# Reshaping a nanobody against a RelE/StbE toxin

The starting design is a 124-residue nanobody set against a strand and the neighbouring helical surface of its target, a RelE/StbE-family mRNA interferase toxin from a type II toxin-antitoxin system of Candidatus Uhrbacteria. Every structure and outcome here is computed, and none comes from an assay.

Target sequence, possibly a single domain: MDIVYQPMFLRRLKALTPTVQATVIAKVLLFADLKNHQTLGVHKLHGRLKDRYGFSVTPSIRIVFCYTTTKPREAHLLTVGPHDVYDT

Starting nanobody: QVQLQESGGGLVQAGDSLRLSCAASGRTYFINAMGWFRQAPGKEREFVAGIRRFSGRTHYADFVKGRFTISRDNVKNTVYLQMNSLKPEDTAVYYCAAGLTGYRINAEEGYDYWGQGTQVTVSS

Co-folded model of the target and the binder:
Amino acid sequence: MDIVYQPMFLRRLKALTPTVQATVIAKVLLFADLKNHQTLGVHKLHGRLKDRYGFSVTPSIRIVFCYTTTKPREAHLLTVGPHDVYDT
Amino acid sequence: QVQLQESGGGLVQAGDSLRLSCAASGRTYFINAMGWFRQAPGKEREFVAGIRRFSGRTHYADFVKGRFTISRDNVKNTVYLQMNSLKPEDTAVYYCAAGLTGYRINAEEGYDYWGQGTQVTVSS
């Protein structure tokens, strides 16, 4: 599955420490293969994050993403960071 | 910052093969796609091939028609362009490029960092 970084995701990724950046990239590599989505805990978000999805990179760091309607389907990574990324 | 260094260009005869290399260094965690472009004298720079970091999906310009293959070494942060069955019209400066977003990897606008280029000259 193709991965696109949205501007906020890229900005927040750049602000993470090098060790956390490496962990994020390793998880995104796994995420690009749909067979890993259940193990990664990929789940639909609710409320103000309707039509969005999330998964954890570490116990404290999460990714929020959406799918496109294109073929092949893409995942657009919207943001990354601590728990409050789900609140925005 | 990402730095790109091309190598492997040179002078060859029609029908020959060349392999171009592009090594990426610096903040390479942010790279989402890498690609090759070329520019012949008096022409605009054109897309040749691209590869997505995470899916490994490859994209080629129509003129490639199976003659060129892009590949990536996951360990070395290096991409290659294997060019077979070279023709005089393949003569150009070949540029490596790296894109951060992964958007529009078949166009210049999808790429944020560029190498200095390597000359490929194909004589008849």
């Amino acid at each position: 599955m193709d991965i696109v970084y949205q501007p906020m995701f890229l900005r927040r990724l750049k602000a993470l420490t090098p060790t956390v950046q490496a962990t994020v990239i390793a998880k995104v590599l796994l995420f690009a293969d749909l067979k890993n989505h259940q193990t990664l805990g990929v789940h639909k978000l609710h409320g103000r994050l309707k039509d969005r999805y999330g998964f954890s990179v570490t116990p404290s760091i999460r990714i929020v993403f959406c799918y496109t309607t294109t073929k092949p389907r893409e995942a657009h990574l919207l943001t990354v960071g601590p728990h409050d990324v789900y609140d925005t | 910052q990402v730095q790109l260094q091309e190598s492997g260009g040179g002078l060859v005869q029609a029908g020959d093969s060349l392999r171009l290399s592009c090594a990426a260094s610096g903040r390479t965690y942010f790279i989402n796609a890498m690609g090759w472009f070329r520019q012949a004298p008096g022409k605009e720079r054109e897309f040749v091939a691209g590869i997505r970091r995470f899916s490994g999906r490859t994209h080629y310009a129509d003129f490639v028609k199976g003659r060129f293959t892009i590949s990536r070494d996951n360990v070395k942060n290096t991409v290659y362009l294997q060019m077979n069955s070279l023709k005089p019209e393949d003569t150009a400066v070949y540029y490596c490029a790296a894109g951060l977003t992964g958007y529009r990897i078949n166009a210049e606008e999808g790429y944020d960092y560029w190498g200095q280029g390597t000359q490929v000259t194909v004589s008849s």

Numbering runs sequentially along each chain, without an antibody scheme.

In CDR1, Y29 rests on target A22 and I25, F30 lies against target L10, L13, K14 and Q21, and N32 hydrogen-bonds to the target's I3 backbone. In CDR2, F54 sits among hydrophobic side chains, while R52, S55 and R57 surround target D2. In CDR3, L100 meets target L10, and T101 pairs its backbone with that of target Y5.

Each step makes substitutions in the parent sequence, the best design up to that point, and is compared with it.

## R27W + N32Y

With R27W + N32Y, is the complex more or less stable? Far less stable, the prediction says.

W27 leans on target K14, which R27 only grazed. But Y32 gives up asparagine's hydrogen bond to the target's I3 backbone and its contact with Y5, and binder F30 and F54 lose some helix contacts. The ring may be too bulky beside the strand, though this pair cannot assign blame.

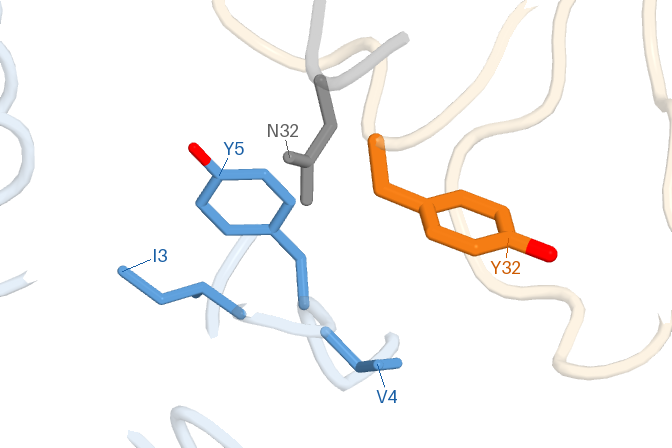
N32Y beside target I3, V4 and Y5, with the old side chain gray, the new one orange and target residues blue. In every panel, a dashed line is a polar contact in that particular model; the discussion ignores those that don't recur across predictions.

## R53L + L100E

What is the predicted effect of R53L + L100E on binding? Neutral.

E100 keeps leucine's contact with target L10 and adds a salt bridge to K14. Position 53 stays peripheral, brushing target L29 instead of I25. The contacts don't explain why the new charge pair brings no net gain, and the parent stays.

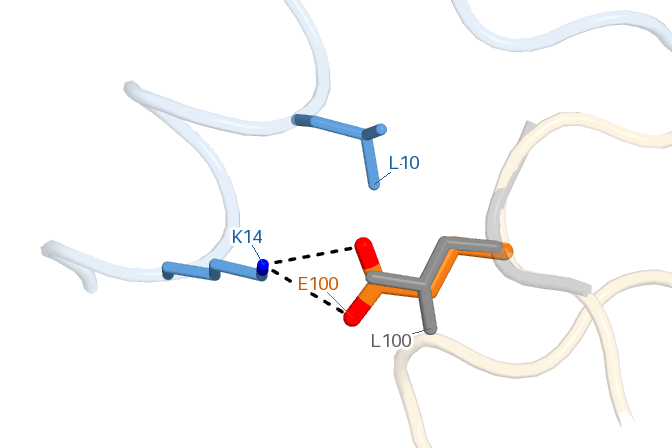
L100E with target L10 and K14.

## F54W

How does F54W compare with the parent in predicted affinity? It falls short.

Tryptophan reaches the same target residues as phenylalanine (I3, Y5, I25, V28 and L29) and adds a hydrogen bond to Y5, while binder R57 leaves target P72. The larger ring may fit this hydrophobic pocket less comfortably, extra bond notwithstanding.

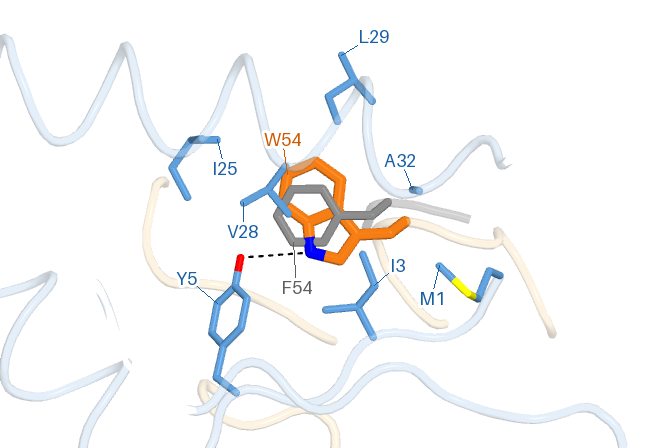
F54W among target M1, I3, Y5, I25, V28, L29 and A32.

## G102L

Is the nanobody a worse binder after G102L? Yes, it is predicted to bind worse.

Glycine skims target I3 and V4, and leucine only skims V4. Binder F54 shifts from target I25 toward A32, F30 loses target Q21, and L100 loses target L10. A side chain here seems to nudge the whole interface.

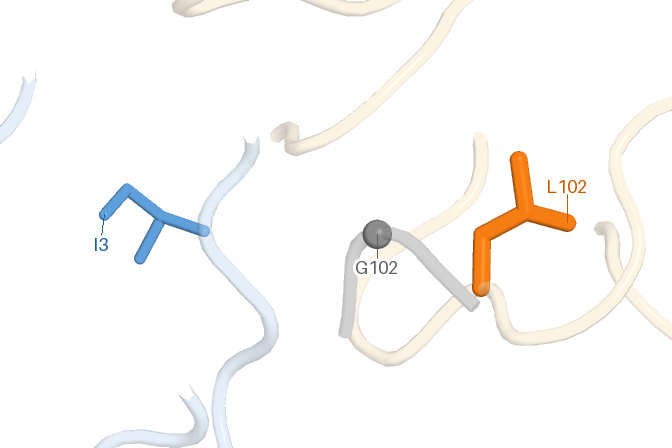
G102L next to target I3.

## F30L + S55P

Is F30L + S55P likely to harm binding? Yes, the model expects harm.

L30 keeps target L13 and K14 but no longer reaches L10 or Q21. Proline touches target M1 and D2 but lacks the hydroxyl that serine offers D2. Binder F54 gains a backbone bond to target I3, yet either loss could outweigh it.

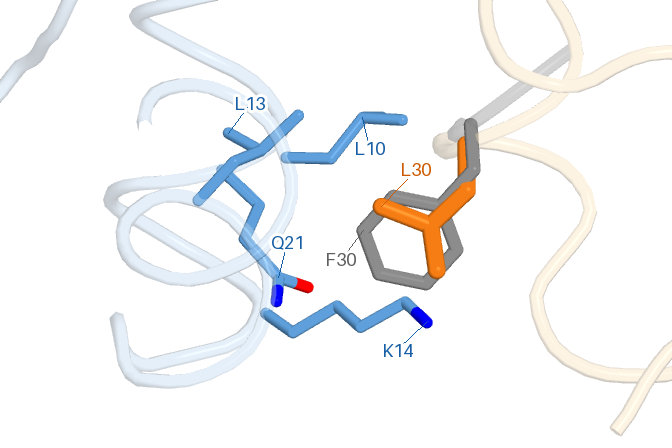
F30L with target L10, L13, K14 and Q21.

## R57Y + G102D

Would R57Y + G102D make the complex more or less stable? Much less stable, by prediction.

The variant cannot be placed reliably on the target, so its contacts are unknown. Tyrosine cannot reproduce R57's salt bridge to target D2, and aspartate puts a charge where glycine lay close to the strand. Both are plausible causes.

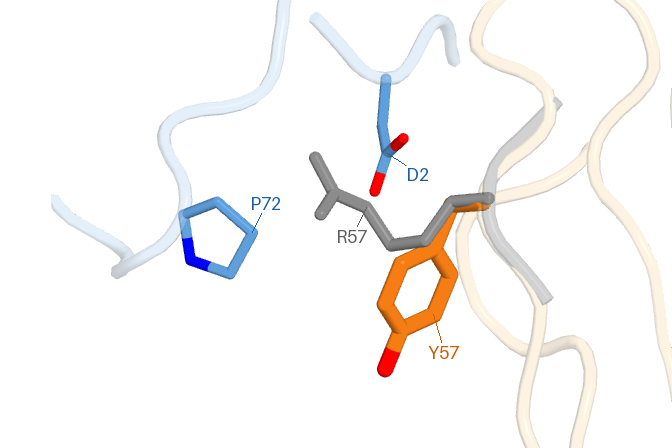
R57Y laid onto the parent's pose, near target D2 and P72.

## N32V + R52N

What does N32V + R52N do to predicted binding? The effect is strongly negative.

V32 still touches target Y5, but its side chain cannot hydrogen-bond to the I3 backbone. N52 picks up a bond to that backbone while surrendering arginine's salt bridge to target D2. The replacement bond apparently does not cover the losses.

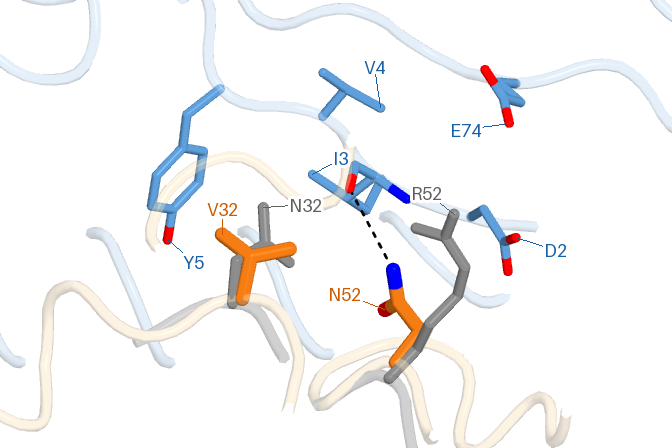
R52N and N32V with target D2, I3, V4, Y5 and E74.

## R27T + T101S

How does R27T + T101S compare in modelled affinity? It matches the parent closely.

T27 drops a faint contact with target K14. S101 keeps the bond to target Y5, which runs between backbones and so should not need threonine's methyl group. Neither substitution is kept.

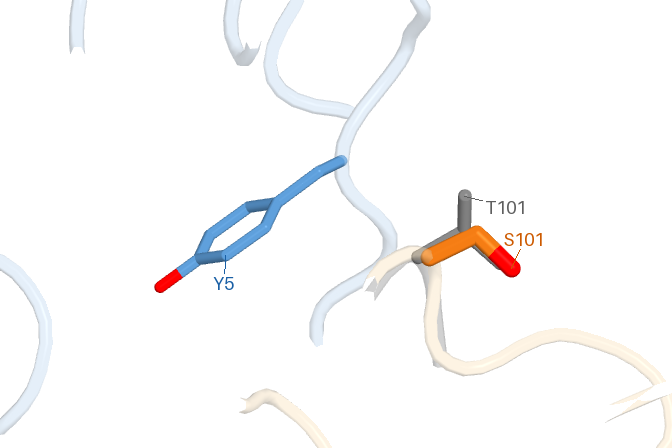
T101S beside target Y5.

## S55T + L100E

Does S55T + L100E make a worse binder? No, it is predicted to bind better, and it becomes the parent sequence.

T55 preserves the hydrogen bond to target D2 and adds contact with M1. E100 again bridges to target K14 while touching L10. Since L100E brought no gain alongside R53L, threonine may be the difference, but R53L could equally have masked a benefit.

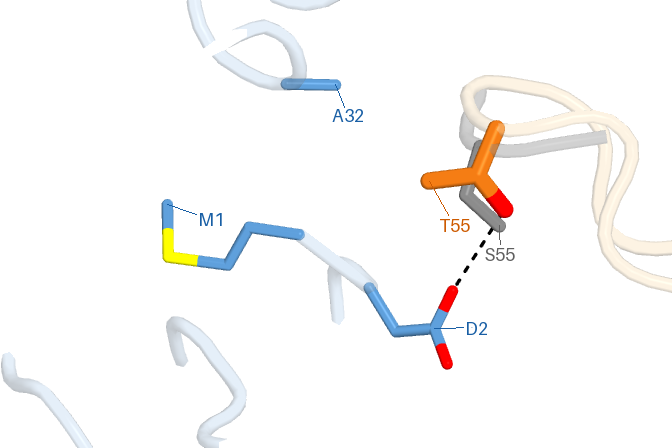
S55T with target M1, D2 and A32.

## Y103L + A107S

Is Y103L + A107S likely to be harmful? No, the prediction is a benefit, and both substitutions carry forward.

Leucine settles against target V4, which tyrosine hardly reached, and binder T55 gains a backbone hydrogen bond with target D2. Position 107 has no lasting target contact either way. Hydrophobic packing on V4 is the likelier explanation, although it is not isolated and binder F30, F54 and R57 each shed some contact.

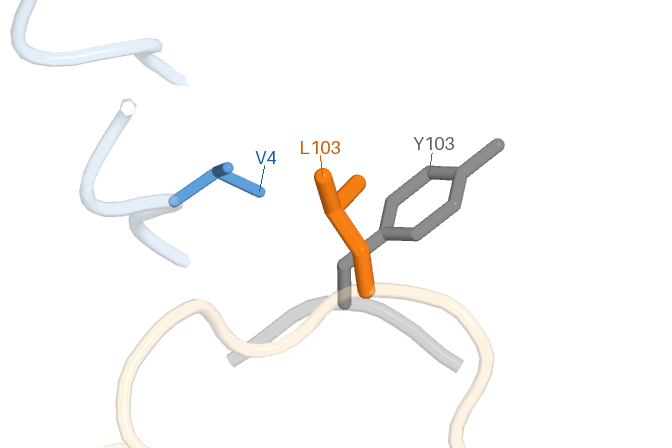
Y103L against target V4.

## Y29I

With Y29I, is the complex more or less stable? More stable in the model, so I29 joins the parent sequence.

Isoleucine retains target A22 and I25 and adds Q21. Binder F30 and F54 also recover target Q21 and I25 respectively, though T55's new backbone bond goes. A compact aliphatic side chain may let the loops sit closer to the helix.

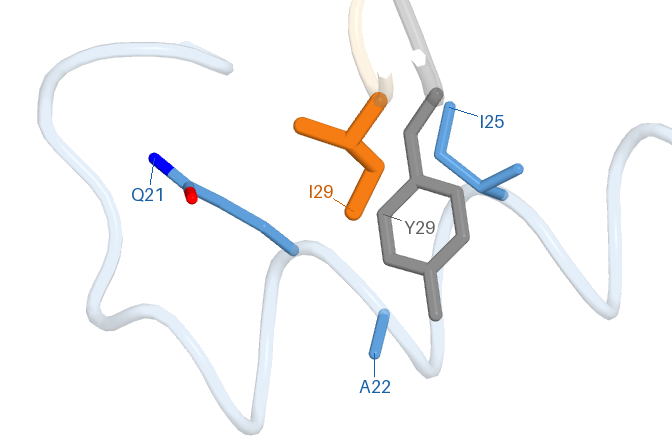
Y29I with target Q21, A22 and I25.

## I29L + L103V

What is the computed effect of I29L + L103V? Neutral, leaving the parent in place.

Binder L29 covers target Q21, A22 and I25 just as isoleucine does, and V103 still meets target V4. Both sites appear to tolerate a similar aliphatic side chain.

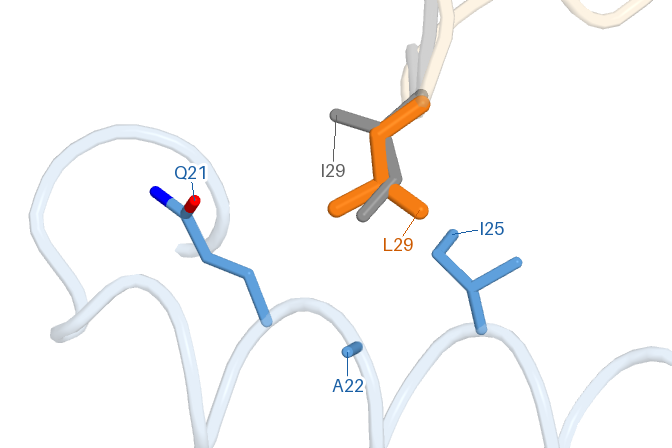
I29L, from the paired variant, with target Q21, A22 and I25.

## I29L

How does I29L alone compare in predicted affinity? It is level with the parent, which keeps I29.

Contacts with target Q21, A22 and I25 persist, so the position of the branch seems unimportant. This also suggests that L103V was close to neutral in the previous step.

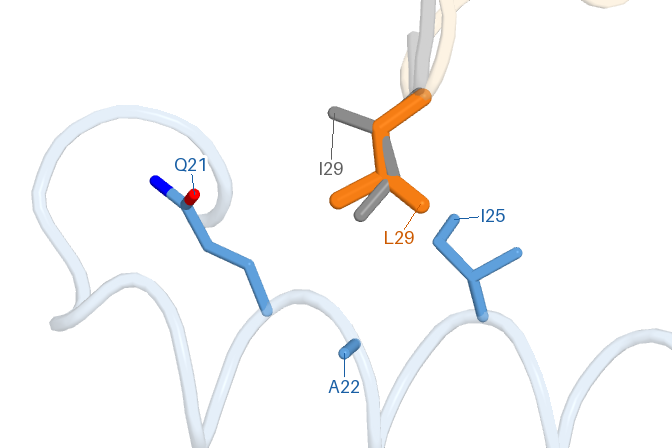
I29L alone, with target Q21, A22 and I25.

## F54R + L103E

Is the nanobody a worse binder after F54R + L103E? Yes, far worse by prediction.

R54 holds only target L29 from the pocket that phenylalanine filled. E103 still touches target V4, but offers a charge to a nonpolar partner. Binder N32 loses its hydrogen bond and I29 loses target Q21 and A22. Charge probably suits neither site, with the larger visible damage at 54.

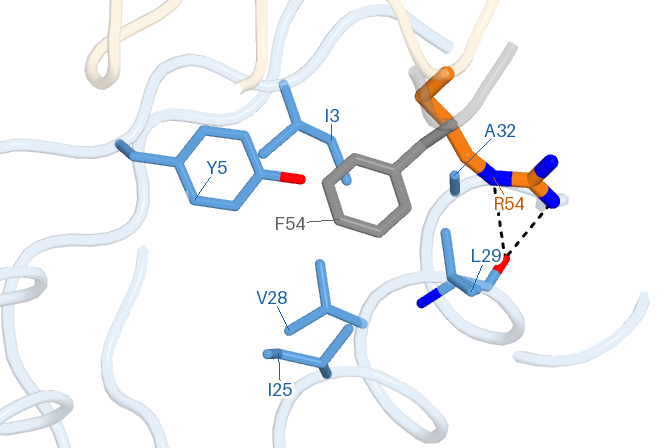
F54R with target I3, Y5, I25, V28, L29 and A32.

## F30A

Is F30A likely to hurt binding? No, it is predicted to be neutral, and the parent keeps F30.

The ring lay against target L13, K14 and Q21, whereas alanine only brushes Y5, L10, L13 and K14. Binder R53 gains target I25, while I29 loses target A22 and R52 loses the salt bridge it now makes to target E74. The contacts do not explain this tolerance. The result does cast suspicion on the proline in F30L + S55P, albeit in a different parent.

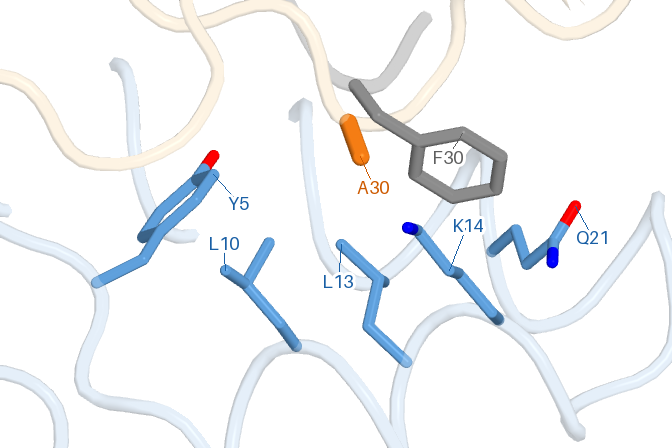
F30A with target Y5, L10, L13, K14 and Q21.

## R52Y + T55S

Would R52Y + T55S make the complex more or less stable? Less stable, according to the model.

Y52 stays against target D2 but forfeits the salt bridges to D2 and E74. S55 keeps its hydrogen bond to D2 and its contact with M1, with less packing against D2. The missing positive charge is the likelier cost, though serine may contribute.

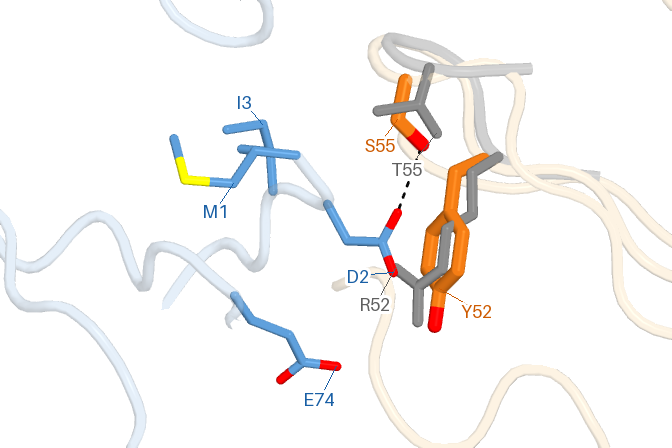
T55S and R52Y with target M1, D2, I3 and E74.

## N32Y

What is the predicted effect of N32Y by itself? Strongly negative.

No dependable binding arrangement emerges. In the parent, asparagine touches target Y5 and hydrogen-bonds to the I3 backbone, a close fit that tyrosine probably cannot copy. N32Y could therefore account for the R27W + N32Y result without help.

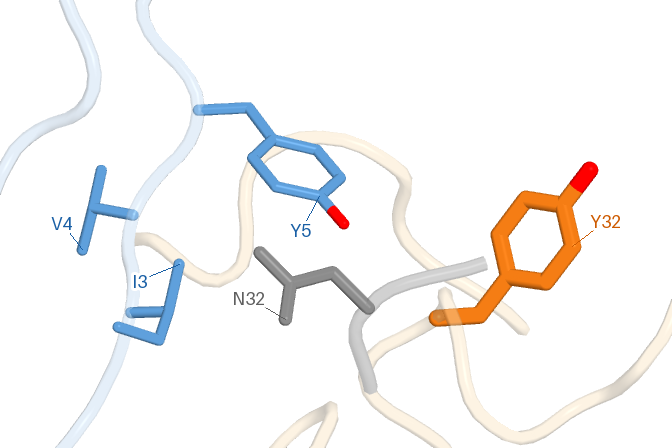
N32Y laid onto the parent's pose, beside target I3, V4 and Y5.

## F54D + T55P

How does F54D + T55P compare in predicted affinity? It falls far short of the parent.

Aspartate, like arginine before it, keeps only target L29 in the pocket. Proline remains against target M1 and D2 but loses the hydrogen bond. Binder R53 gains a bond to target Y5, which seems poor compensation for a vacated hydrophobic site.

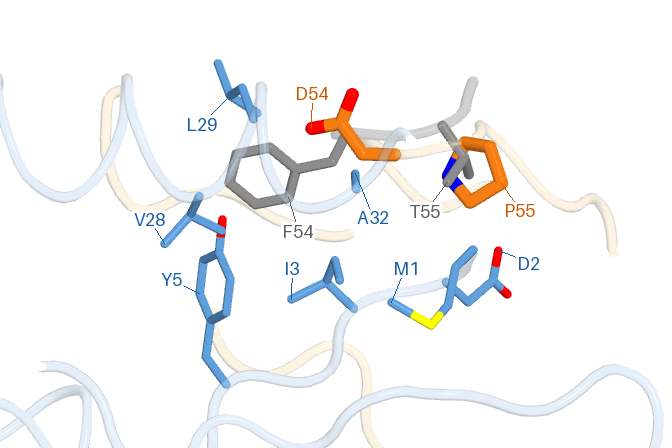
F54D and T55P with target M1, D2, I3, Y5, V28, L29 and A32.

## I29L + R52S

Does I29L + R52S make a worse binder? Yes, it is expected to bind worse.

S52 scarcely reaches target D2 and forms neither of arginine's salt bridges. Binder L29 keeps target Q21 and I25 but loses A22. Because I29L alone was neutral, R52S is the probable cause.

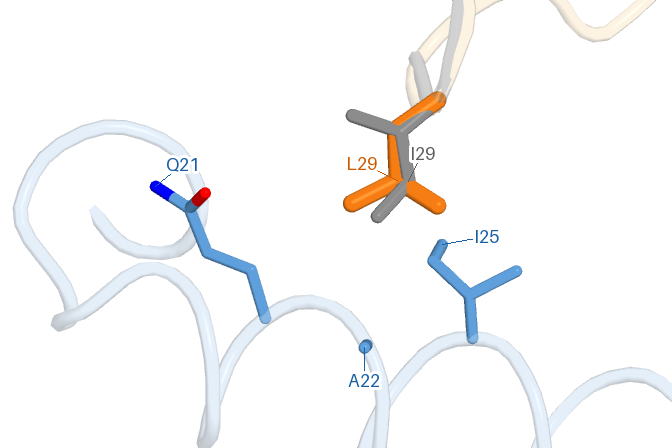
I29L near target Q21, A22 and I25.

## What this target wants from a binder

The best design carries Y29I + S55T + L100E + Y103L + A107S. It is predicted to bind far better than the starting nanobody, with a confidently modelled interface.

Final sequence: QVQLQESGGGLVQAGDSLRLSCAASGRTIFINAMGWFRQAPGKEREFVAGIRRFTGRTHYADFVKGRFTISRDNVKNTVYLQMNSLKPEDTAVYYCAAGETGLRINSEEGYDYWGQGTQVTVSS

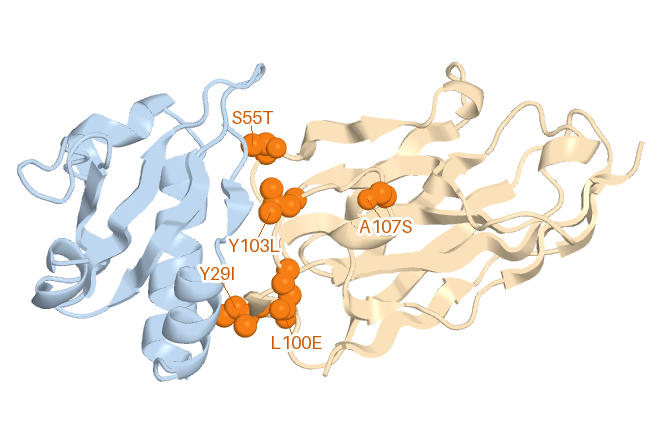
The final complex, with the target pale blue, the binder pale orange and side chains that differ from the start as orange spheres.

The predictions favor phenylalanine at binder position 54, in the pocket formed by target I3, Y5, I25, V28 and L29. Along the target's strand, they favor asparagine at 32 for the I3 backbone, a backbone bond from 101 to Y5, glycine at 102, and leucine or valine at 103 against V4.

Around target D2, they favor arginine at binder 52, which also reaches target E74, and a hydroxyl at 55, with threonine in the best design. Binder R57 bridges to D2 too, though it was never changed alone. On the helical surface, isoleucine or leucine suits binder 29. Glutamate at 100 complements target K14, but its separate contribution is unknown. Position 30 tolerates even alanine, despite phenylalanine's broad contact.

The predictions argue against tyrosine at 32, leucine at 102, tryptophan at 54 and removing the charge at 52. Charged residues at 54 and proline at 55 also look unwise, although those were only tried in pairs.